# Side-chain replacements in a minibinder against dual specificity protein phosphatase 7

The target is the tyrosine-protein phosphatase domain of human dual specificity protein phosphatase 7.

Target sequence: FPVQILPYLYLGCAKDSTNLDVLGKYGIKYILNVTPNLPNAFEHGGEFTYKQIPISDHWSQNLSQFFPEAISFIDEARSKKCGVLVHCLAGISRSVTVTVAYLMQKMNLSLNDAYDFVKRKKSNISPNFNFMGQLLDFERTLGL

Starting binder: QKSAIDFKALKADAEDYVKQVPDDPESRRIALRRYREFHDMARKQMKYEPDNEDLRDLFDLLEEYIIEYERKLQ

Structure prediction before any mutation:
């Protein structure tokens, strides 16, 4: 099941993104897909708004270049009073990284505090070393 | 204040990362910057968690990597 991070913000895996009952239950109309090759299952039905960030869970990937557009997408869902699902394959690294970045900017939280906020709601999180480094860079950029 | 970051997992990720860094000077400089960032973060956090063995282990590992990579870039 997706984990609720904020009233409008849900963190999950690929399986969650294909579950119409869960998407309907949580009022999710925005889906942020943080994978290079997983399909947007309901893209052509008109019910959902998609954004795909084509990043693998790999040591060489630059996810932080997408933080501005990811944050904007999440804020758009909030402004429309819709739920947004942020997902990757397992919901452990890529989607967590984007969610932590969002909380850092939106709530003016340090990396440590934003990470703690997410971990209290989903205990099984593990952004990789490179993504954690990109979050440290983001913290410096935000002046936190 | 204590960090919620899993420093044991982060250390394991760093060990995996170092094995995958290509053997060219630019890749080494990028990796060295990452090692220095985390080394500095760990040093600062140890002030709040002086008895956290996982944090100390991460700091020690990164210091070793920094020394080795500085030598390789000379």
């Amino acid at each position: 099941f997706p984990v609720q991070i904020l009233p409008y913000l849900y963190l999950g895996c690929a399986k969650d993104s294909t579950n119409l009952d869960v998407l309907g239950k949580y009022g999710i109309k925005y889906i942020l897909n943080v994978t290079p090759n997983l399909p947007n299952a309901f893209e052509h039905g008109g019910e959902f708004t998609y954004k795909q960030i084509p990043i693998s869970d790999h040591w060489s990937q630059n996810l932080s270049q997408f933080f501005p557009e990811a944050i904007s997408f999440i804020d758009e869902a909030r402004s429309k009073k819709c739920g947004v699902l942020v997902h990757c394959l397992a919901g452990i690294s890529r989607s967590v990284t984007v969610t932590v970045a969002y909380l850092m900017q939106k709530m003016n939280l340090s990396l440590n505090d934003a990470y703690d906020f997410v971990k209290r709601k989903k205990s099984n999180i593990s952004p990789n070393f490179n993504f954690m480094g990109q979050l440290l860079d983001f913290e410096r950029t935000l002046g936190l | 204040q204590k960090s919620a970051i899993d420093f044991k997992a982060l250390k394991a990720d760093a060990e995996d990362y170092v094995k995958q860094v290509p053997d060219d000077p630019e890749s080494r400089r990028i990796a060295l910057r990452r090692y220095r960032e985390f080394h500095d973060m760990a040093r600062k956090q140890m002030k709040y968690e002086p008895d956290n063995e996982d944090l100390r282990d991460l700091f020690d590992l990164l210091e070793e990597y920094i020394i080795e990579y500085e030598r390789k870039l000379q």

All structures and binding outcomes here come from prediction, and none has been measured.

## Round 1: K11->R, D13->S, I66->V

D13, in the binder's first helix, lies against target F129. K11 in the same helix and I66 in the third make no consistent contact with the target.

Here the replacements raise predicted binding, and all three enter the running best. S13 touches target N128 and F129 and hydrogen-bonds to the F129 backbone. A small neutral hydroxyl probably suits this aromatic neighborhood better than a carboxylate, which is costly to shield from water, although the gain cannot be assigned to S13 alone.

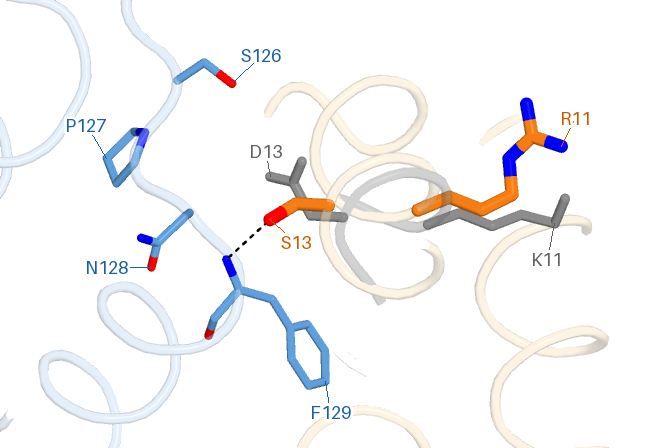
D13->S and K11->R with target S126, P127, N128 and F129, showing old side chains in gray, new ones in orange and target residues in blue. Throughout, dashed lines are the polar contacts of just the one model drawn; the description keeps to bonds found in a majority of the models.

## Round 2: Y17->N

Binder Y17, in the first helix, spans target W59, F129 and N130.

With Y17->N present, the binder's grip is expected to hold, and the running best stays as it is. N17 reaches only target F129, and binder V21 loses touch with target W59. The tyrosine's broad coverage seems dispensable when nothing else is replaced.

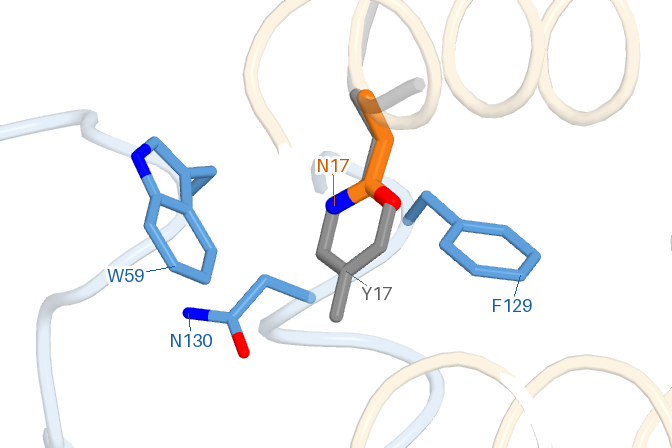
Y17->N with target W59, F129 and N130.

## Round 3: A14->V, Y17->M, R34->W

In the binder's first helix, A14 touches target F129 and Y17 covers target W59, F129 and N130. R34, in the second helix, meets target F129 and G133, hydrogen-bonds to the G133 backbone and forms a salt bridge with target D137.

The model says these replacements weaken the interface, so they are dropped. V14 and M17 still meet target F129, and M17 keeps W59. W34 spreads over target F129, N130, G133 and Q134 but makes none of the arginine's polar bonds. That loss may be the cost, though the other replacements could contribute.

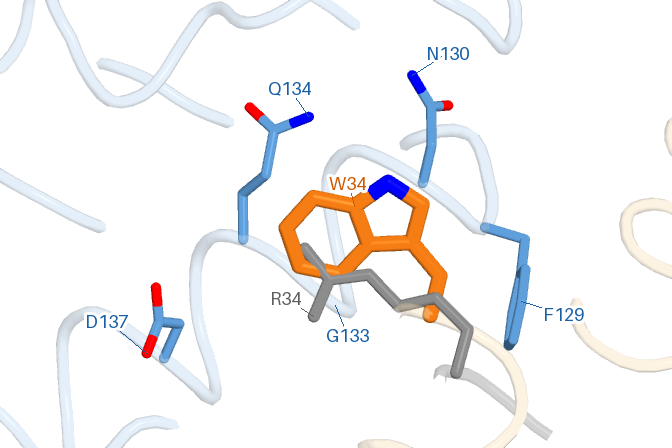
R34->W with target F129, N130, G133, Q134 and D137.

## Round 4: Y17->N, D24->S, Y35->L

Binder Y17 and second-helix Y35 both rest against target F129, with Y17 also reaching target W59 and N130. D24 sits in a binder loop and has no lasting target contact.

The predicted effect on binding is strongly negative, and nothing is kept. N17 touches target W59 and F129, and L35 still meets F129. Since Y17->N alone is tolerated, the damage likely comes from the other replacements or the combination. Removing both rings may leave target F129 poorly enclosed.

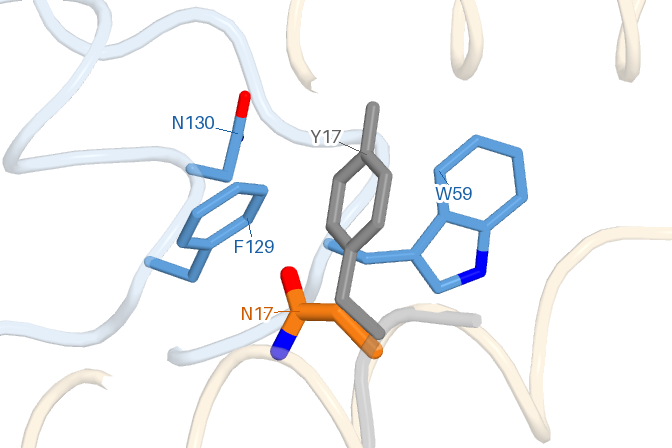
Y17->N beside target W59, F129 and N130.

## Round 5: L62->V

L62 reaches from the binder's third helix to target F129.

The modelled interface after L62->V is plausibly a little more stable, and V62 joins the running best. The valine still touches target F129, while binder M41 gains contact with target L136 and binder Q1 hydrogen-bonds to target D113. A shorter side chain may let the helices settle slightly better around the ring.

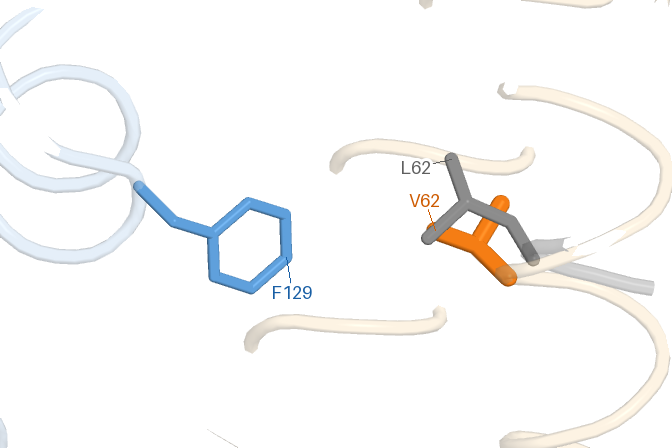
L62->V with target F129.

## Round 6: R33->H, E37->T, F38->V

All three lie in the binder's second helix. R33 forms a salt bridge with target D137 but sits near the like charge of target R140. E37 mirrors this, pairing with R140 while close to D137, and also touches target L136. F38 covers target F129, M132, G133 and L136.

Here the replacements slightly raise computed binding, giving a new running best. H33 hydrogen-bonds to target D137, T37 keeps target L136, and V38 retains only target F129. Relief of charge repulsion may outweigh the lost salt bridges and packing, but the individual contributions are unresolved.

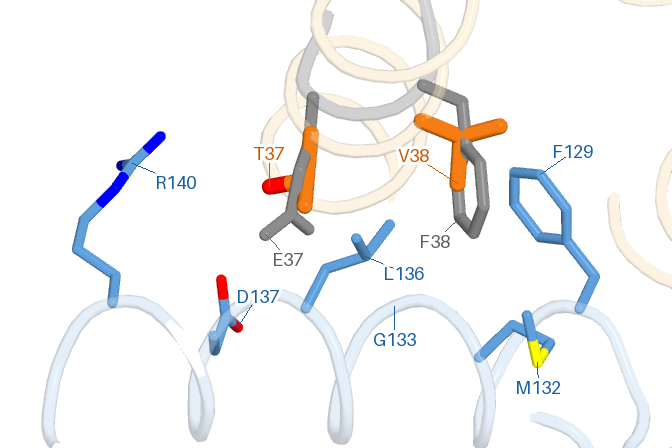
E37->T and F38->V with target F129, M132, G133, L136, D137 and R140.

## Round 7: P22->E, R34->Q, Y35->F

P22, in a binder loop, leans on target W59, and binder Y35 on target F129. Binder R34 now hydrogen-bonds to target N130, touches G133 and pairs with D137.

Provided these replacements are present, the binder's hold is predicted to stay about the same, and they are not carried forward. E22 and F35 keep their predecessors' partners. Q34 loses the salt bridge but hydrogen-bonds to both the side chain and backbone of target N130, while binder D40 pairs with target R140. These polar contacts may make up for the loss.

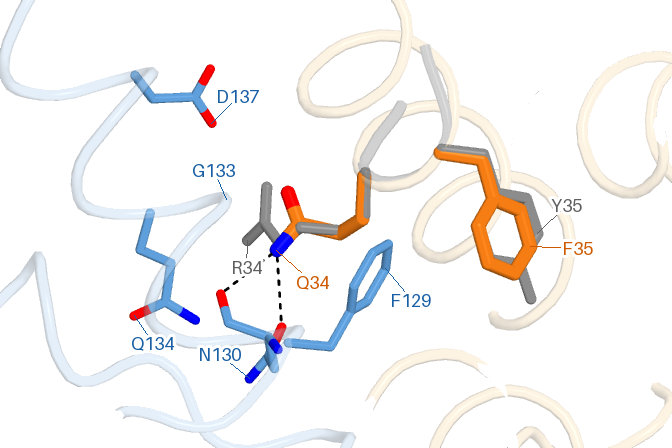
R34->Q and Y35->F with target F129, N130, G133, Q134 and D137.

## Round 8: Q20->M, S27->I, V62->Q

Binder Q20 in the first helix and S27 in the second both touch target W59, Q20 adding a backbone hydrogen bond. Binder V62 meets target F129.

The model says the interface is left about as strong as before, so the running best stands. M20 and I27 stay against target W59, without the hydrogen bond, and Q62 still reaches target F129. Extra hydrophobic surface near the tryptophan seems to offer little, unless the polar Q62 masks a gain.

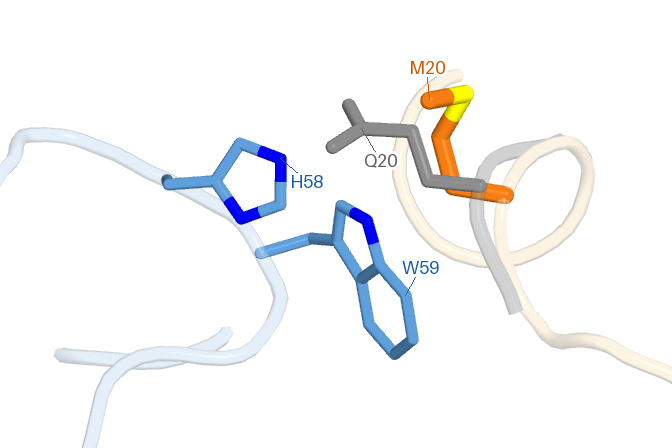
Q20->M with target H58 and W59.

## Round 9: Y17->D, R34->I, E53->Q

Binder Y17 lies across target W59, F129 and N130, and binder R34 bonds to target N130 and D137. E53, in the binder's third helix, has no regular target partner.

The computed effect on binding is negative, and the set is discarded. D17 touches only target W59, while I34 meets target F129 and N130 without polar bonds. As in round 3, a hydrophobic residue at binder position 34 accompanies a decline, although both rounds also replace Y17.

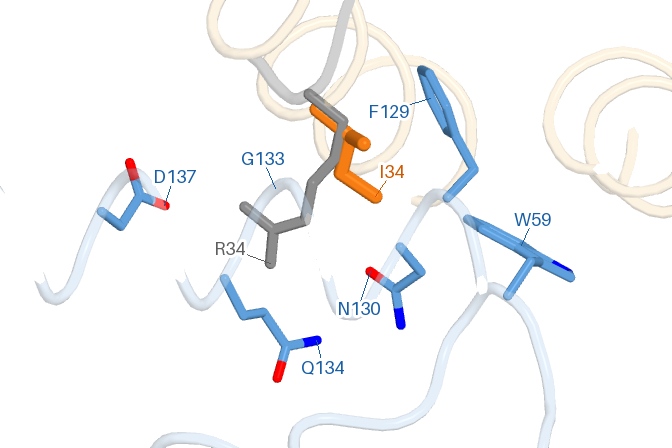
R34->I with target W59, F129, N130, G133, Q134 and D137.

## Round 10: P22->D, R34->K, T37->R

Binder P22 touches target W59, binder R34 links target N130 and D137, and binder T37 rests on target L136.

The predicted interface after these replacements is plausibly as stable as before, leaving the running best unchanged. D22 stays by target W59, and K34 keeps the hydrogen bond to target N130 but not the salt bridge. R37 pairs with target D137 instead, while approaching target R140, so attraction and repulsion may roughly cancel.

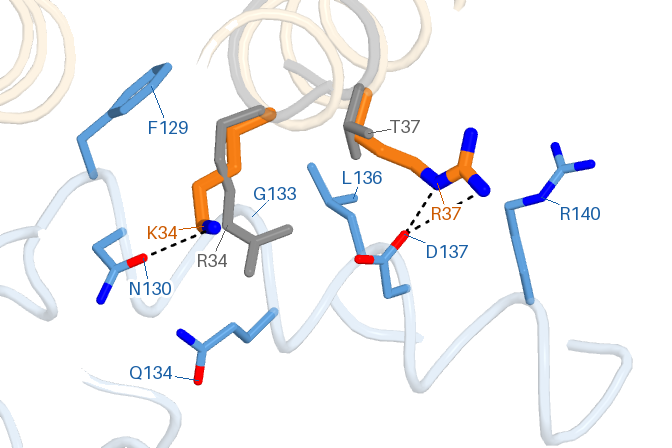
T37->R and R34->K with target N130, G133, L136, D137 and R140.

## Round 11: D6->E, Y17->I, S27->F

D6, in the binder's opening loop, only grazes target Y115 and K119. Binder Y17 and S27 both contact target W59, with Y17 extending to target F129 and N130.

Here the replacements sharply lower predicted binding and are dropped. The binder cannot be placed reliably on the target, so there are no trustworthy new contacts to explain the result.

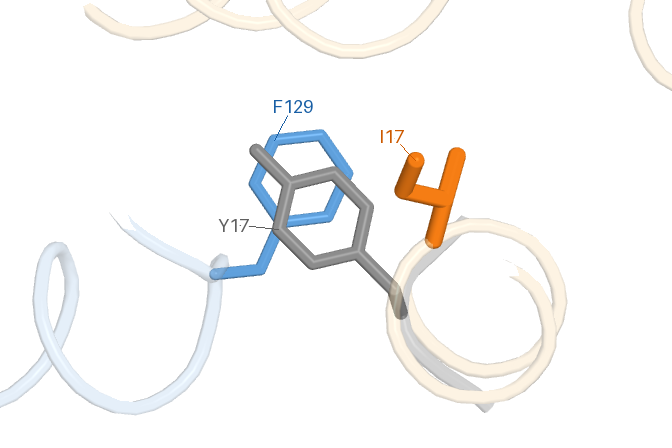
Y17->I with target F129, the old binder superimposed on the new pose.

## Round 12: Q20->K, R34->L, F59->Y

Binder Q20 touches target W59 and makes a backbone hydrogen bond to it, while binder R34 bonds to target N130 and D137. The binder's own F59, in its third helix, has no persistent target contact.

With these replacements present, the binder's hold is expected to loosen, and none is kept. K20 still touches target W59 but loses the hydrogen bond, and binder V21 and S27 lose contact with that ring. L34 lies against target F129 and G133 with no polar bonds. Y17 is intact this time, which strengthens the inference that position 34 needs a polar side chain, though the thinner contact around target W59 may also matter.

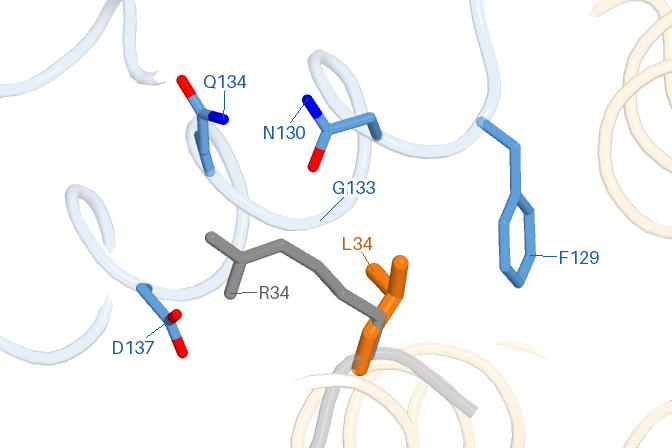
R34->L with target F129, N130, G133, Q134 and D137.

## Round 13: A9->E, S13->L, Y17->N

These all sit in the binder's first helix. A9 brushes target S126, S13 touches target N128 and hydrogen-bonds to the F129 backbone, and Y17 covers target W59, F129 and N130.

The model says the replacements greatly weaken the interface, and the running best stays. E9 gains a hydrogen bond to target S126, but L13 keeps only target N128, and N17 only target F129. Binder V62 also loses target F129. Leucine is bulkier than serine and cannot supply its hydrogen bond, making S13->L a likely but unisolated cause.

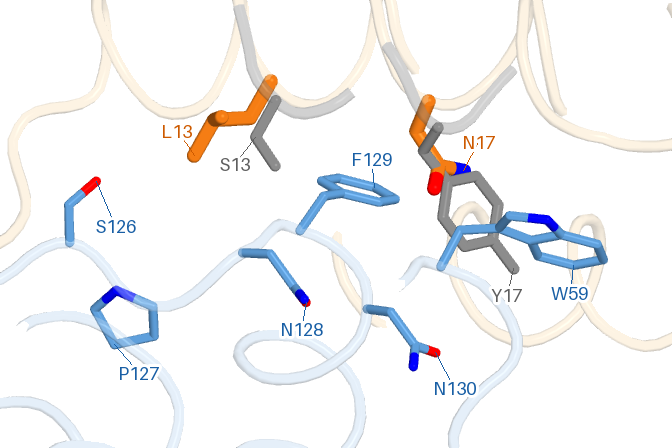
S13->L and Y17->N with target W59, S126, P127, N128, F129 and N130.

## Round 14: P22->D

Binder P22 meets target W59 from the loop between the first two helices.

The effect of P22->D on modelled binding is neutral, and proline is retained. D22 still touches target W59, suggesting that this contact does not depend on the proline ring.

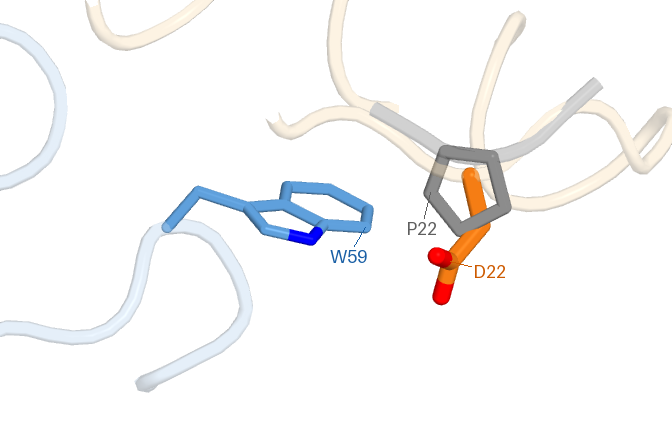
P22->D with target W59.

## Round 15: Y17->D

The side chain of binder Y17 contacts target W59, F129 and N130.

The computed interface after Y17->D is plausibly as stable as before, and the running best keeps its tyrosine. D17 touches only target F129. Binder R34 gives up target G133 and D137, contacting F129 and hydrogen-bonding to the W59 backbone instead. This rearrangement may compensate, and the result suggests that Y17->D alone does not account for round 9.

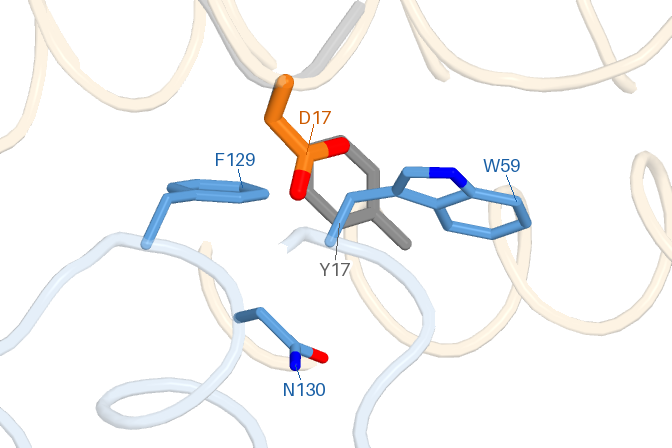
Y17->D with target W59, F129 and N130.

## Round 16: I5->F

I5, in the binder's opening loop, nestles against target Y115 and M132.

Here I5->F keeps predicted binding steady and is not carried forward. F5 adds target L111 and N112 to those contacts. Binder A4 gains a backbone hydrogen bond to target N112 as binder Q45 loses its own bond there. Isoleucine probably already covers the useful part of this patch.

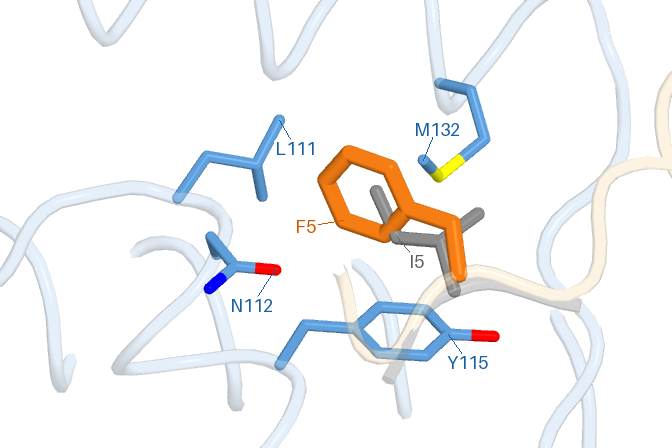
I5->F with target L111, N112, Y115 and M132.

## The final design: K11->R, D13->S, R33->H, E37->T, F38->V, L62->V, I66->V

The overall best is the design from round 6, which includes the replacements from rounds 1 and 5. It is predicted to bind far better than the starting binder, and its interface is modelled with confidence.

Final binder: QKSAIDFKALRASAEDYVKQVPDDPESRRIALHRYRTVHDMARKQMKYEPDNEDLRDLFDLVEEYVIEYERKLQ

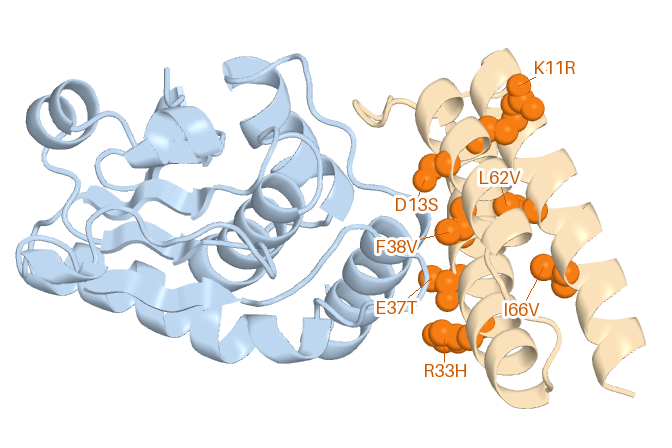
The whole final complex, with the target in pale blue, the binder in pale orange and side chains that differ from the start as orange spheres.

## What this target wants from a binder

The predictions favor a mostly hydrophobic pocket around target F129, formed here by binder L10, A14, Y17, Y35, V38 and V62. Larger residues are not required throughout, since valine serves at positions 38 and 62. At the rim, they favor a small, neutral hydrogen-bonding residue at binder position 13, where serine reaches the target F129 backbone.

Binder position 34 appears to need a long polar side chain. Designs with arginine, glutamine or lysine bonding to target N130 fare alike, so the salt bridge to target D137 seems optional. Opposite target D137 and R140, the set containing binder H33 and T37 is slightly favored, perhaps because a charge that attracts one of those neighbors repels the other.

The edges look more permissive. Isoleucine or phenylalanine at binder position 5 covers target Y115 and M132, and binder position 22 accepts proline or an acidic residue beside target W59.

The predictions argue against hydrophobic residues at binder position 34 and against bulk or negative charge at position 13, although that evidence comes from combined replacements. They also favor keeping binder Y17 when other positions change: asparagine or aspartate is tolerated there alone, but every combination that removes the tyrosine lowers predicted binding.